Student: A lysine on the target, the sulfur carrier protein ThiS from Betaproteobacteria, sits among acidic side chains of my antibody Fv. How should I read this interface?

The target sequence is: MEIELNGVSRQISHGSSVADLVAALSLTGKALAVAVNREVVSSNRWHEHVLESTDRVDIVRAIGGG

The starting Fv is: VH: QVQLVQSGAEVKKPGASVKVSCKAFGYTFTDDLIHWVRQAPGQGLEWVGWIDPFDGETKYAQKFQGRVTMTRDTSISTAYMELSRLRSDDTAVYYCARGLVQVDRDDLDVWGQGTMVTVSS VL: DIQMTQSPSSVSASVGDRVTIACRASQDIWDFVNWYQQRPGKAPQLLIYAADYLESGVPSRFSGSGSGTDFTLTINSLQPEDFATYYCQQYFPSTTTFGGGTKLEIK

Folding the sequences together gives this model.
Amino acid sequence: MEIELNGVSRQISHGSSVADLVAALSLTGKALAVAVNREVVSSNRWHEHVLESTDRVDIVRAIGGG
Amino acid sequence: QVQLVQSGAEVKKPGASVKVSCKAFGYTFTDDLIHWVRQAPGQGLEWVGWIDPFDGETKYAQKFQGRVTMTRDTSISTAYMELSRLRSDDTAVYYCARGLVQVDRDDLDVWGQGTMVTVSS
Amino acid sequence: DIQMTQSPSSVSASVGDRVTIACRASQDIWDFVNWYQQRPGKAPQLLIYAADYLESGVPSRFSGSGSGTDFTLTINSLQPEDFATYYCQQYFPSTTTFGGGTKLEIK
Repeated sequence: MEIELNGVSRQISHGSSVADLVAALSLTGKALAVAVNREVVSSNRWHEHVLESTDRVDIVRAIGGG
Repeated sequence: QVQLVQSGAEVKKPGASVKVSCKAFGYTFTDDLIHWVRQAPGQGLEWVGWIDPFDGETKYAQKFQGRVTMTRDTSISTAYMELSRLRSDDTAVYYCARGLVQVDRDDLDVWGQGTMVTVSS
Repeated sequence: DIQMTQSPSSVSASVGDRVTIACRASQDIWDFVNWYQQRPGKAPQLLIYAADYLESGVPSRFSGSGSGTDFTLTINSLQPEDFATYYCQQYFPSTTTFGGGTKLEIK
């Protein structure tokens, strides 16, 4: 199925969760902010948030101290 | 221009260790991964592992776990790969490559020139 | 580890021909495939990322396709500089595996 990831069309498996997407991007252990259709999904809910075709996903890596 | 420059060729005996360096130019060294990929003469590409220069985190292919160590020195923008207990089938060209780290990409867009490591008795 | 089976291992073709190179993954890897060209004596160069996006500066005669387990690289109207070895690479998930390579030779 197709999603939009950071403005780019990508193909993923049907039934994939936000957690599956983060793992596939090799971002385990990095600080991230994830939004689906402009709504933040907290990291403790990534495993339960199933992505749907045409979802707009925005992921940013939180790097550095602030 | 973005460039990776590697140390020169090495000739080693079985059982020894080799340490190859990879110096980065033209970008912020800590922004992207450094991958190491080798190629035995006449053979295909084989991934060895990566290091994240930001925090020193590493990931190694299972085949090399226990024999490879990847490090970096951020003050001179240089990554290192050390392979120990060398054997003749470690003879290869060893490449470093920048792993462009964007959330939507993880591809090897800039490669070093390669370092030939020959292991012979 | 995910296996990438690349075929054919070699192909002979003429300037102007169309060539298709295939990679098959041992599991669903979505579109997490890159393609590289390696000319003799040179380091590999990125051609295609995310299965079907051309890297900047790559001629439009190159194209990629596929998702899931089956991926192809197509070269339309071969040029003399295209005679090289081609590799697919998967990066799903945090590790990577290259295909065995396809050597493209002049006929």

Tutor: The structures and binding effects here all come from computation, not laboratory measurement. Numbering is sequential along each chain. Antibody residues are marked heavy or light, and unmarked residues are the target's.

Your lysine, Lys30, forms salt bridges with heavy Asp52, heavy Asp55 and heavy Glu57 in CDR-H2. The light chain spans the target's strand around Arg10 and its helix around Ala24. We compare each candidate with the reference, meaning the best design so far.

Student: How does light p.Phe32Leu fare against the starting reference?

Tutor: It is predicted to fare worse. Light Phe32, in CDR-L1, rests against Ala24 and Leu25 of the helix. Leucine reaches only Ala24, and light Tyr91 loses its hydrogen bond to Arg10. The ring probably fills this space better.

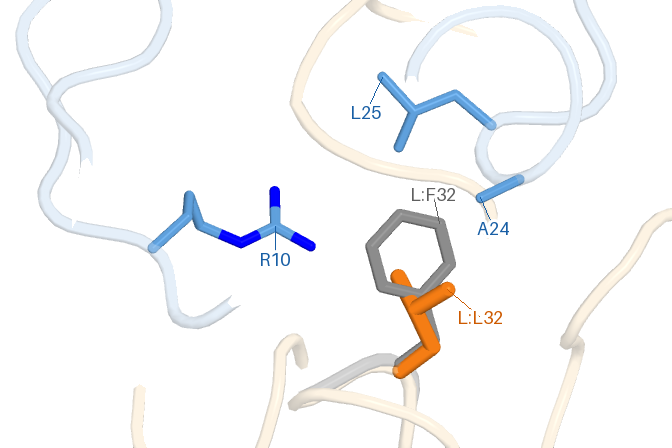
Light p.Phe32Leu near target Arg10, Ala24 and Leu25, with the old side chain gray, the new one orange and target residues blue. Each close-up shows one of several predicted models, with close polar atoms joined by dashes; the description keeps to bonds found in a majority of the models.

Student: Is light p.Ser94Gly worth synthesizing for tighter binding?

Tutor: Probably not; predicted binding looks about the same. This CDR-L3 serine only grazes Ala23 and Ser26, and glycine still grazes Ser26, so there seems little to lose. The reference stands.

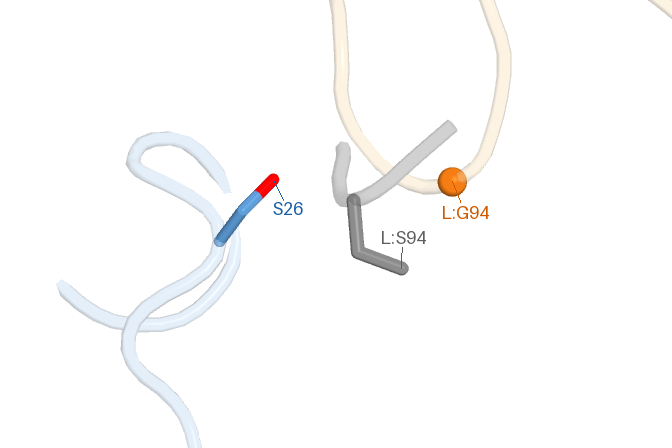
Light p.Ser94Gly beside target Ser26.

Student: Would light p.Trp30Phe strengthen the grip?

Tutor: No, the modelled grip is far weaker. Light Trp30, in CDR-L1, lies across Ile12, Ser13, Ser16, Asp20, Leu21 and Ala24 and hydrogen-bonds to Ser13. With phenylalanine, the complex cannot be placed reliably. The smaller ring lacks both the indole's breadth and its hydrogen-bond donor, and either could matter.

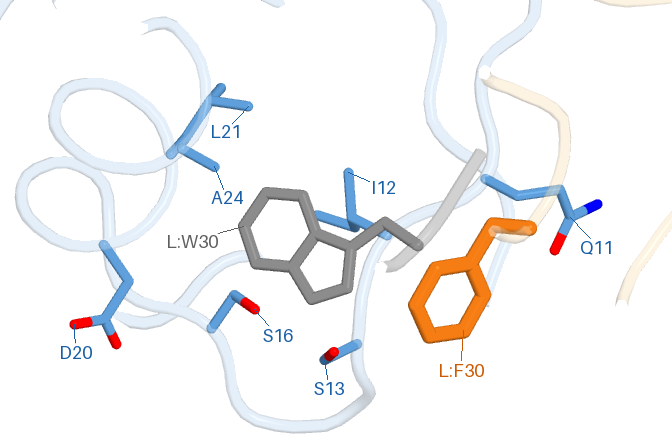
Light p.Trp30Phe among target Ile12, Ser13, Leu21 and Ala24.

Student: True or false: heavy p.Val103Arg would outperform the reference.

Tutor: True, it is predicted to, and it becomes the reference. The CDR-H3 valine touches Leu27 and Ile59, whereas arginine holds no lasting contact. The gain may come through its neighbours. Heavy Asp104 trades its Leu5 contact and a backbone hydrogen bond to Arg10 for an Arg10 salt bridge and contact with Leu25. Heavy Arg105 also gains a hydrogen bond to Leu25's backbone.

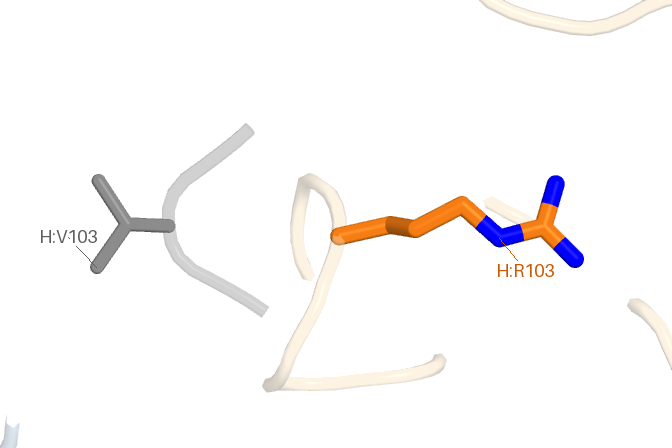
Heavy p.Val103Arg, with the old binder laid onto the new pose.

Student: I'm planning heavy p.Glu57Tyr. What happens to binding?

Tutor: Predicted binding decreases. The salt bridge to Lys30 goes, and tyrosine finds no stable partner. Heavy Arg105 also lets go of Leu25 and Leu27. A neutral ring apparently cannot replace the negative charge.

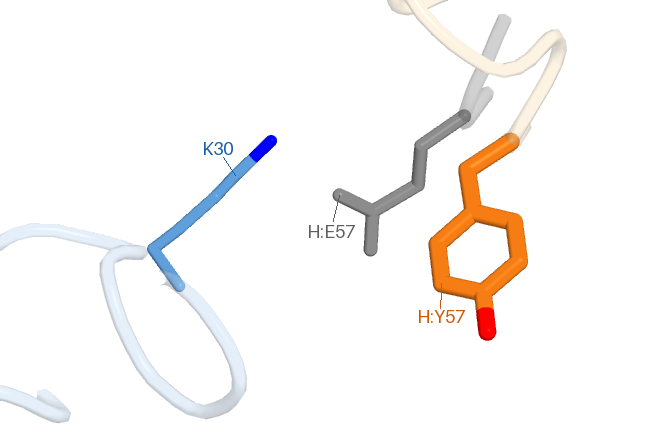
Heavy p.Glu57Tyr beside target Lys30.

Student: Briefly, how does light p.Trp30Tyr compare with the reference?

Tutor: It fares far worse in the prediction. Tyrosine touches Gln11, Ile12 and Ser13 but gives up the helix contacts and the Ser13 hydrogen bond. The binder shifts, and heavy Arg105 loses Leu25 and Leu27. Even a ring with a donor seems unable to span strand and helix as the indole does.

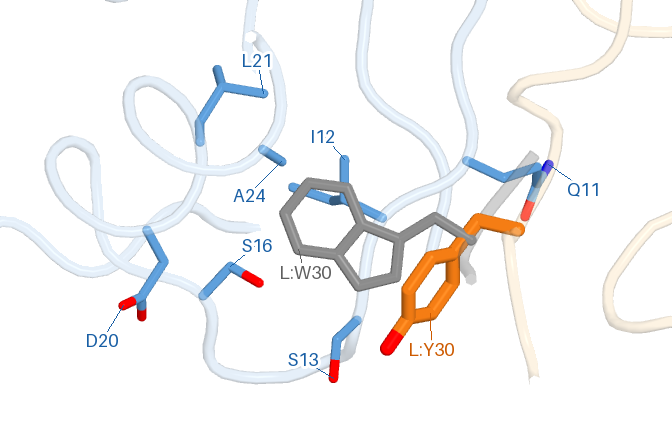
Light p.Trp30Tyr with target Gln11, Ile12, Ser13 and Leu21.

Student: Is light p.Pro93Lys worth making?

Tutor: Likely yes; it is predicted to bind better and becomes the reference. In CDR-L3, proline leans on Ala24 while its backbone hydrogen-bonds to Ser26. Lysine instead bonds to Ala24 backbone to backbone. Unlike proline, it has a backbone NH and more freedom, which may matter more than its charge.

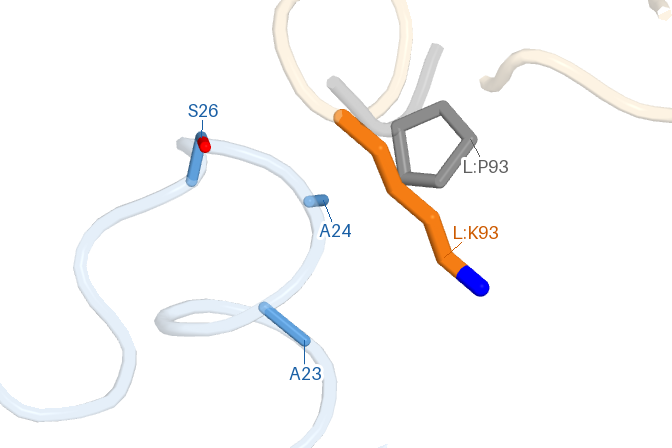
Light p.Pro93Lys near target Ala23, Ala24 and Ser26.

Student: Would heavy p.Asp104Trp/light p.Asp28Ser/light p.Trp30Phe tighten the hold?

Tutor: No, the computed hold is much weaker. No dependable arrangement emerges once these edits replace the Arg10 salt-bridge partner, a Ser13 hydrogen-bond partner and the broad indole. Light p.Trp30Phe does comparable harm alone, so the other edits cannot be judged.

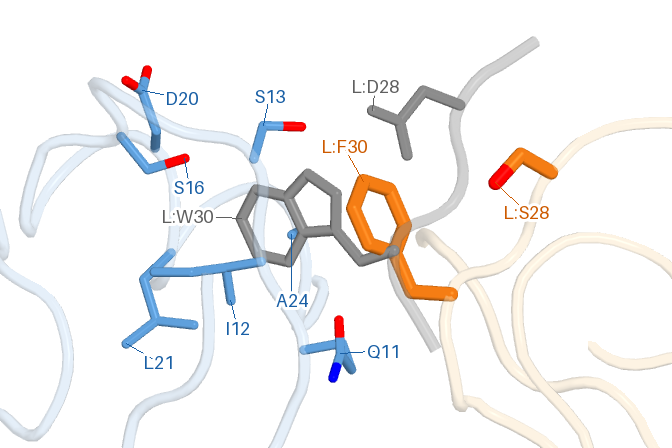
Light p.Trp30Phe/light p.Asp28Ser near target Ile12, Ser13 and Asp20.

Student: True or false: heavy p.Thr30Asn/heavy p.Glu57Arg/light p.Asp28Asn would beat the reference.

Tutor: False, it is expected to fall far short. Heavy Arg57 merely brushes Thr28 and Lys30 where glutamate makes a salt bridge, and heavy Asp55 and heavy Asp104 lose their salt bridges too. Light Asn28 keeps the Ser13 hydrogen bond, while heavy Asn30 drops a faint touch on Gly66. Positive charge facing Lys30 is a plausible cause, though it is not isolated.

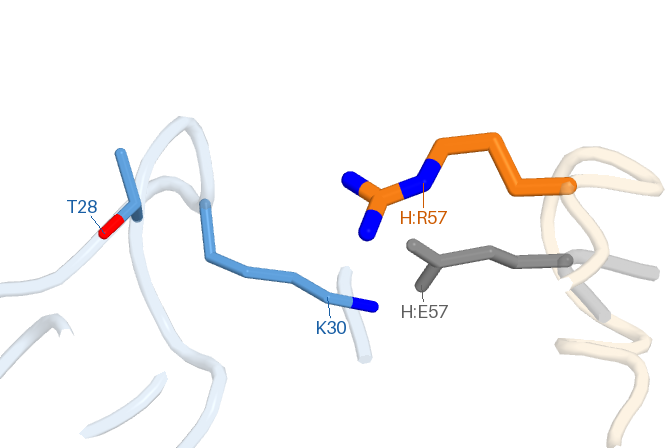
Heavy p.Glu57Arg beside target Thr28 and Lys30.

Student: Suppose I introduce light p.Trp30Leu/light p.Tyr53Asp/light p.Tyr91Leu. What happens?

Tutor: Modelled binding drops sharply. Light Leu30 reaches only Gln11 and Ile12, light Asp53 loses the tyrosine's hydrogen bond to Ser9's backbone, and light Leu91 loses the one to Arg10. The binder shifts, breaking light Asp31's backbone pairing with Gln11. Each edit removes something, so they may share the blame.

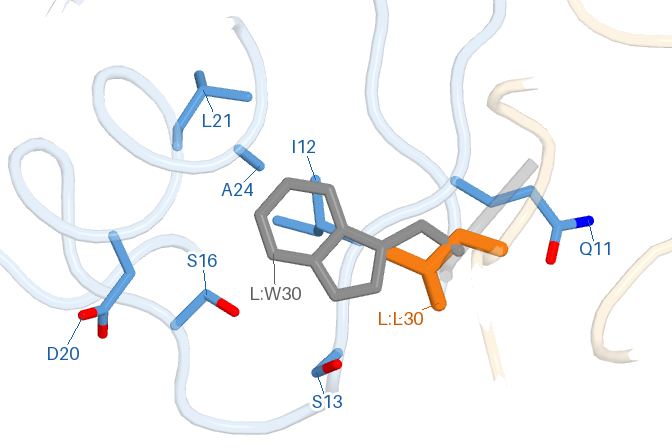
Light p.Trp30Leu with target Gln11, Ile12, Ser13 and Leu21.

Student: How does heavy p.Arg105Lys fare?

Tutor: Far worse, by prediction. This CDR-H3 arginine lies against Leu27, near the like charges of Lys30 and Arg61. Lysine instead touches Ser26 and hydrogen-bonds to Leu25's backbone, while heavy Asp104 loses Leu25. Arginine's flat end may fit better, but new contacts appear elsewhere, and the size of the drop is unexplained.

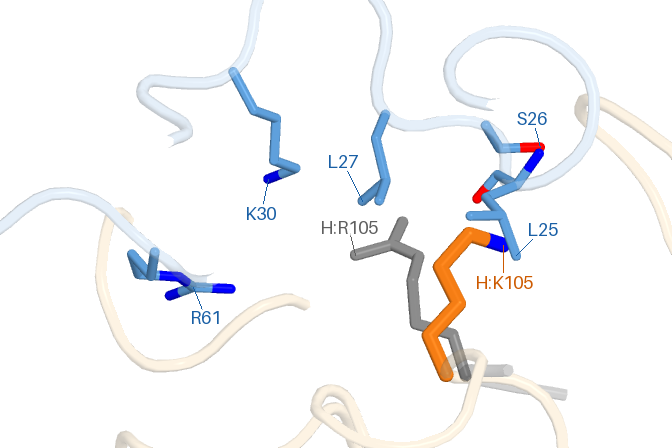
Heavy p.Arg105Lys among target Leu25, Ser26, Leu27, Lys30 and Arg61.

Student: Would heavy p.Thr30Asn alone merit synthesis?

Tutor: Probably not; computed binding is roughly unchanged. The CDR-H1 threonine only skims Gly66, and asparagine has no steady partner. That suggests the earlier combination containing it suffers mainly from its other edits.

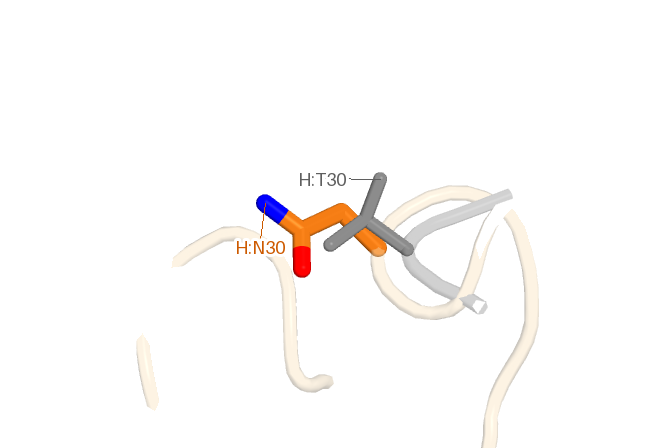
A close view of heavy p.Thr30Asn.

Student: Would heavy p.Asp104Asn/heavy p.Arg105Ala/light p.Tyr91His strengthen the grip?

Tutor: No, it weakens the predicted grip. Heavy Asn104 keeps Leu25 but cannot form the Arg10 salt bridge, heavy Ala105 scarcely reaches Leu27, and light His91 lacks the Arg10 hydrogen bond. Light Asp28 also releases Ser13. Poorer pairing with Arg10 may contribute, but the effects cannot be separated.

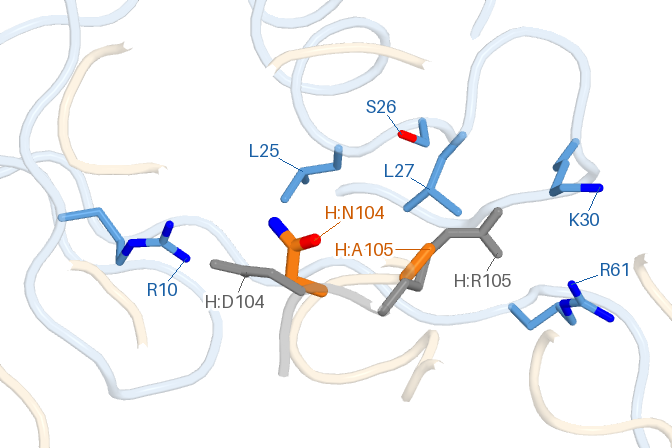
Heavy p.Arg105Ala/heavy p.Asp104Asn near target Arg10, Leu25 and Leu27.

Student: True or false: heavy p.Phe54Glu/light p.Trp30Arg/light p.Tyr53Lys would outperform the reference.

Tutor: False, it is predicted to underperform badly. In the reference, heavy Phe54 rests on Gly64 and Gly65, and light Tyr53 on Val8. The candidate has no trustworthy placement, so its contacts cannot be read. Losing light Trp30 is the likeliest cause, given the single edits there.

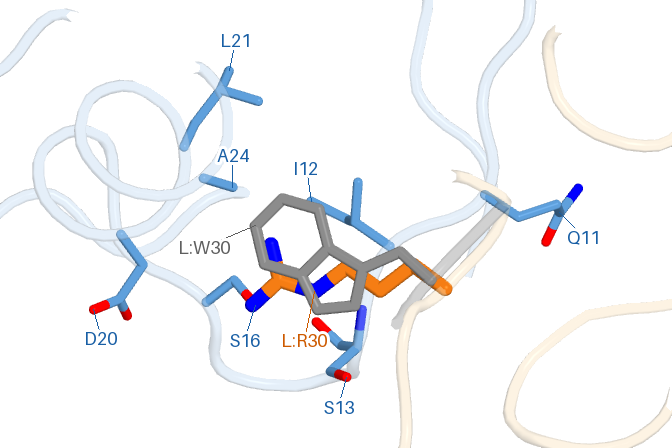
Light p.Trp30Arg, laid onto the earlier design's pose, near target Ile12, Ser13, Asp20 and Leu21.

Student: What happens if I introduce light p.Phe32Leu/light p.Ala50Gly/light p.Tyr91Phe?

Tutor: Expected binding decreases greatly. Light Leu32 retains Ala24 and Leu25 here, but light Gly50 lacks the methyl that meets Arg10, and light Phe91 lacks the hydroxyl to bond with it. Light Trp30 also loses Asp20. The leucine is unfavorable alone, and loosening Arg10's surroundings probably adds to that.

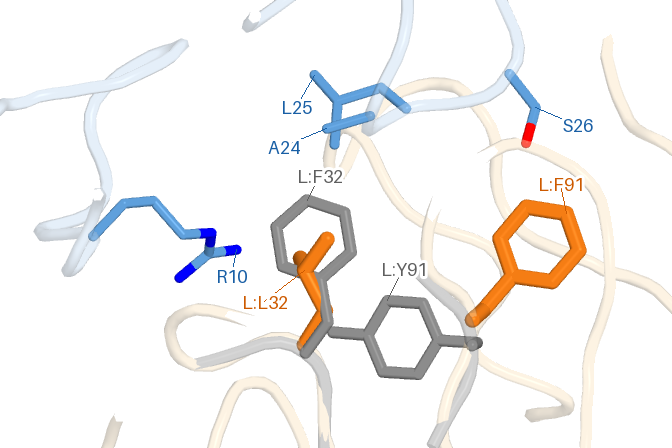
Light p.Phe32Leu/light p.Tyr91Phe with target Arg10, Ala24, Leu25 and Ser26.

Student: How does heavy p.Asp55Gly compare?

Tutor: It fares worse in the model. Aspartate pairs with Lys30, while glycine makes no lasting contact, and heavy Arg105 comes off Leu27. The acids around Lys30 do not appear redundant.

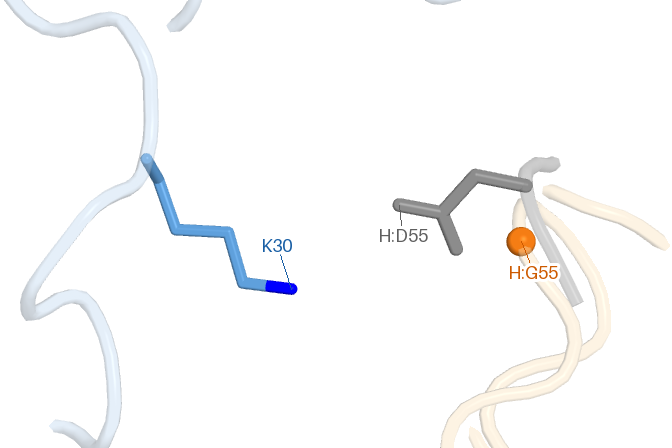
Heavy p.Asp55Gly beside target Lys30.

Student: Is heavy p.Phe54Glu/light p.Tyr53Lys/light p.Ser94Gly worth synthesizing?

Tutor: Likely yes; predicted binding improves, making this the reference. Light Lys53, in CDR-L2, keeps the Val8 contact and the hydrogen bond to Ser9's backbone, and now also lies against Ser9. Heavy Glu54 leaves Gly64 and Gly65 to brush Arg61 and Gly66, where the arginine may suit its charge. Light Gly94 stays peripheral. No single edit can take the credit.

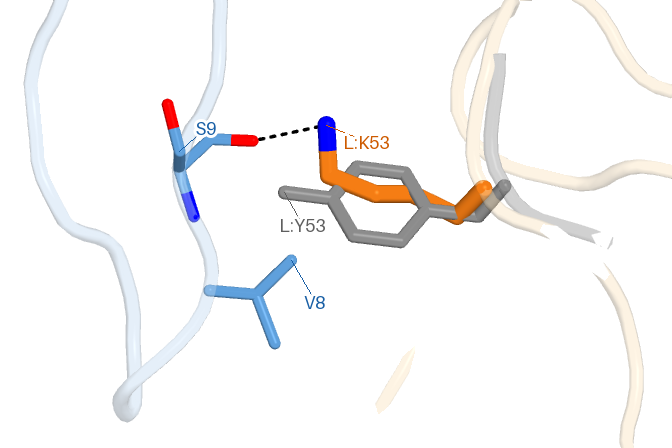
Light p.Tyr53Lys beside target Val8 and Ser9.

Student: Would light p.Phe32Tyr strengthen the hold?

Tutor: No, the predicted hold is far weaker. Tyrosine still meets Ala24 and Leu25, and contacts are even gained elsewhere, so the contacts do not explain it. One possibility is the cost of putting a hydroxyl against a nonpolar patch.

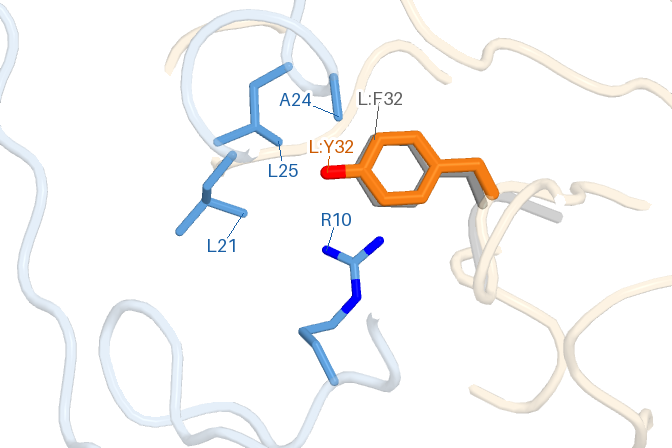
Light p.Phe32Tyr among target Arg10, Leu21, Ala24 and Leu25.

Student: Which design is best overall?

Tutor: The one carrying heavy p.Phe54Glu/heavy p.Val103Arg/light p.Tyr53Lys/light p.Pro93Lys/light p.Ser94Gly. It is predicted to bind far better than the start, with a confidently modelled interface.

Its sequence is: VH: QVQLVQSGAEVKKPGASVKVSCKAFGYTFTDDLIHWVRQAPGQGLEWVGWIDPEDGETKYAQKFQGRVTMTRDTSISTAYMELSRLRSDDTAVYYCARGLVQRDRDDLDVWGQGTMVTVSS VL: DIQMTQSPSSVSASVGDRVTIACRASQDIWDFVNWYQQRPGKAPQLLIYAADKLESGVPSRFSGSGSGTDFTLTINSLQPEDFATYYCQQYFKGTTTFGGGTKLEIK

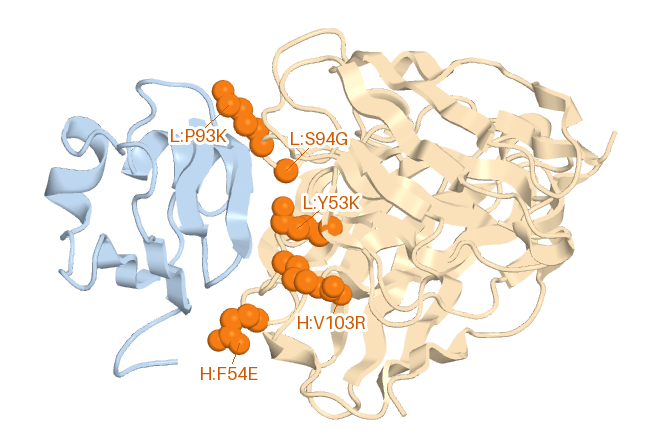
The whole final complex, with the target pale blue, the binder pale orange and side chains that differ from the start as orange spheres.

Student: So what does this target want from a binder?

Tutor: The predictions favor tryptophan at light 30, spanning strand and helix, and phenylalanine at light 32 against Ala24 and Leu25. They favor acids at heavy 52, 55 and 57 around Lys30, though the case for heavy 52 rests on contacts alone. They also favor arginine at heavy 105 against Leu27 and, judging from contacts and combined edits, keeping Arg10 surrounded by heavy Asp104, light Asp31, light Ala50 and light Tyr91.

The predicted gains lie beside these anchors: arginine at heavy 103, lysine at light 93, and heavy Glu54 together with light Lys53 and light Gly94. The predictions argue against removing or reversing the negative charge facing Lys30, and against assuming a similar side chain is safe. Another aromatic at light 30, tyrosine at light 32 and lysine at heavy 105 each carry a large computed cost.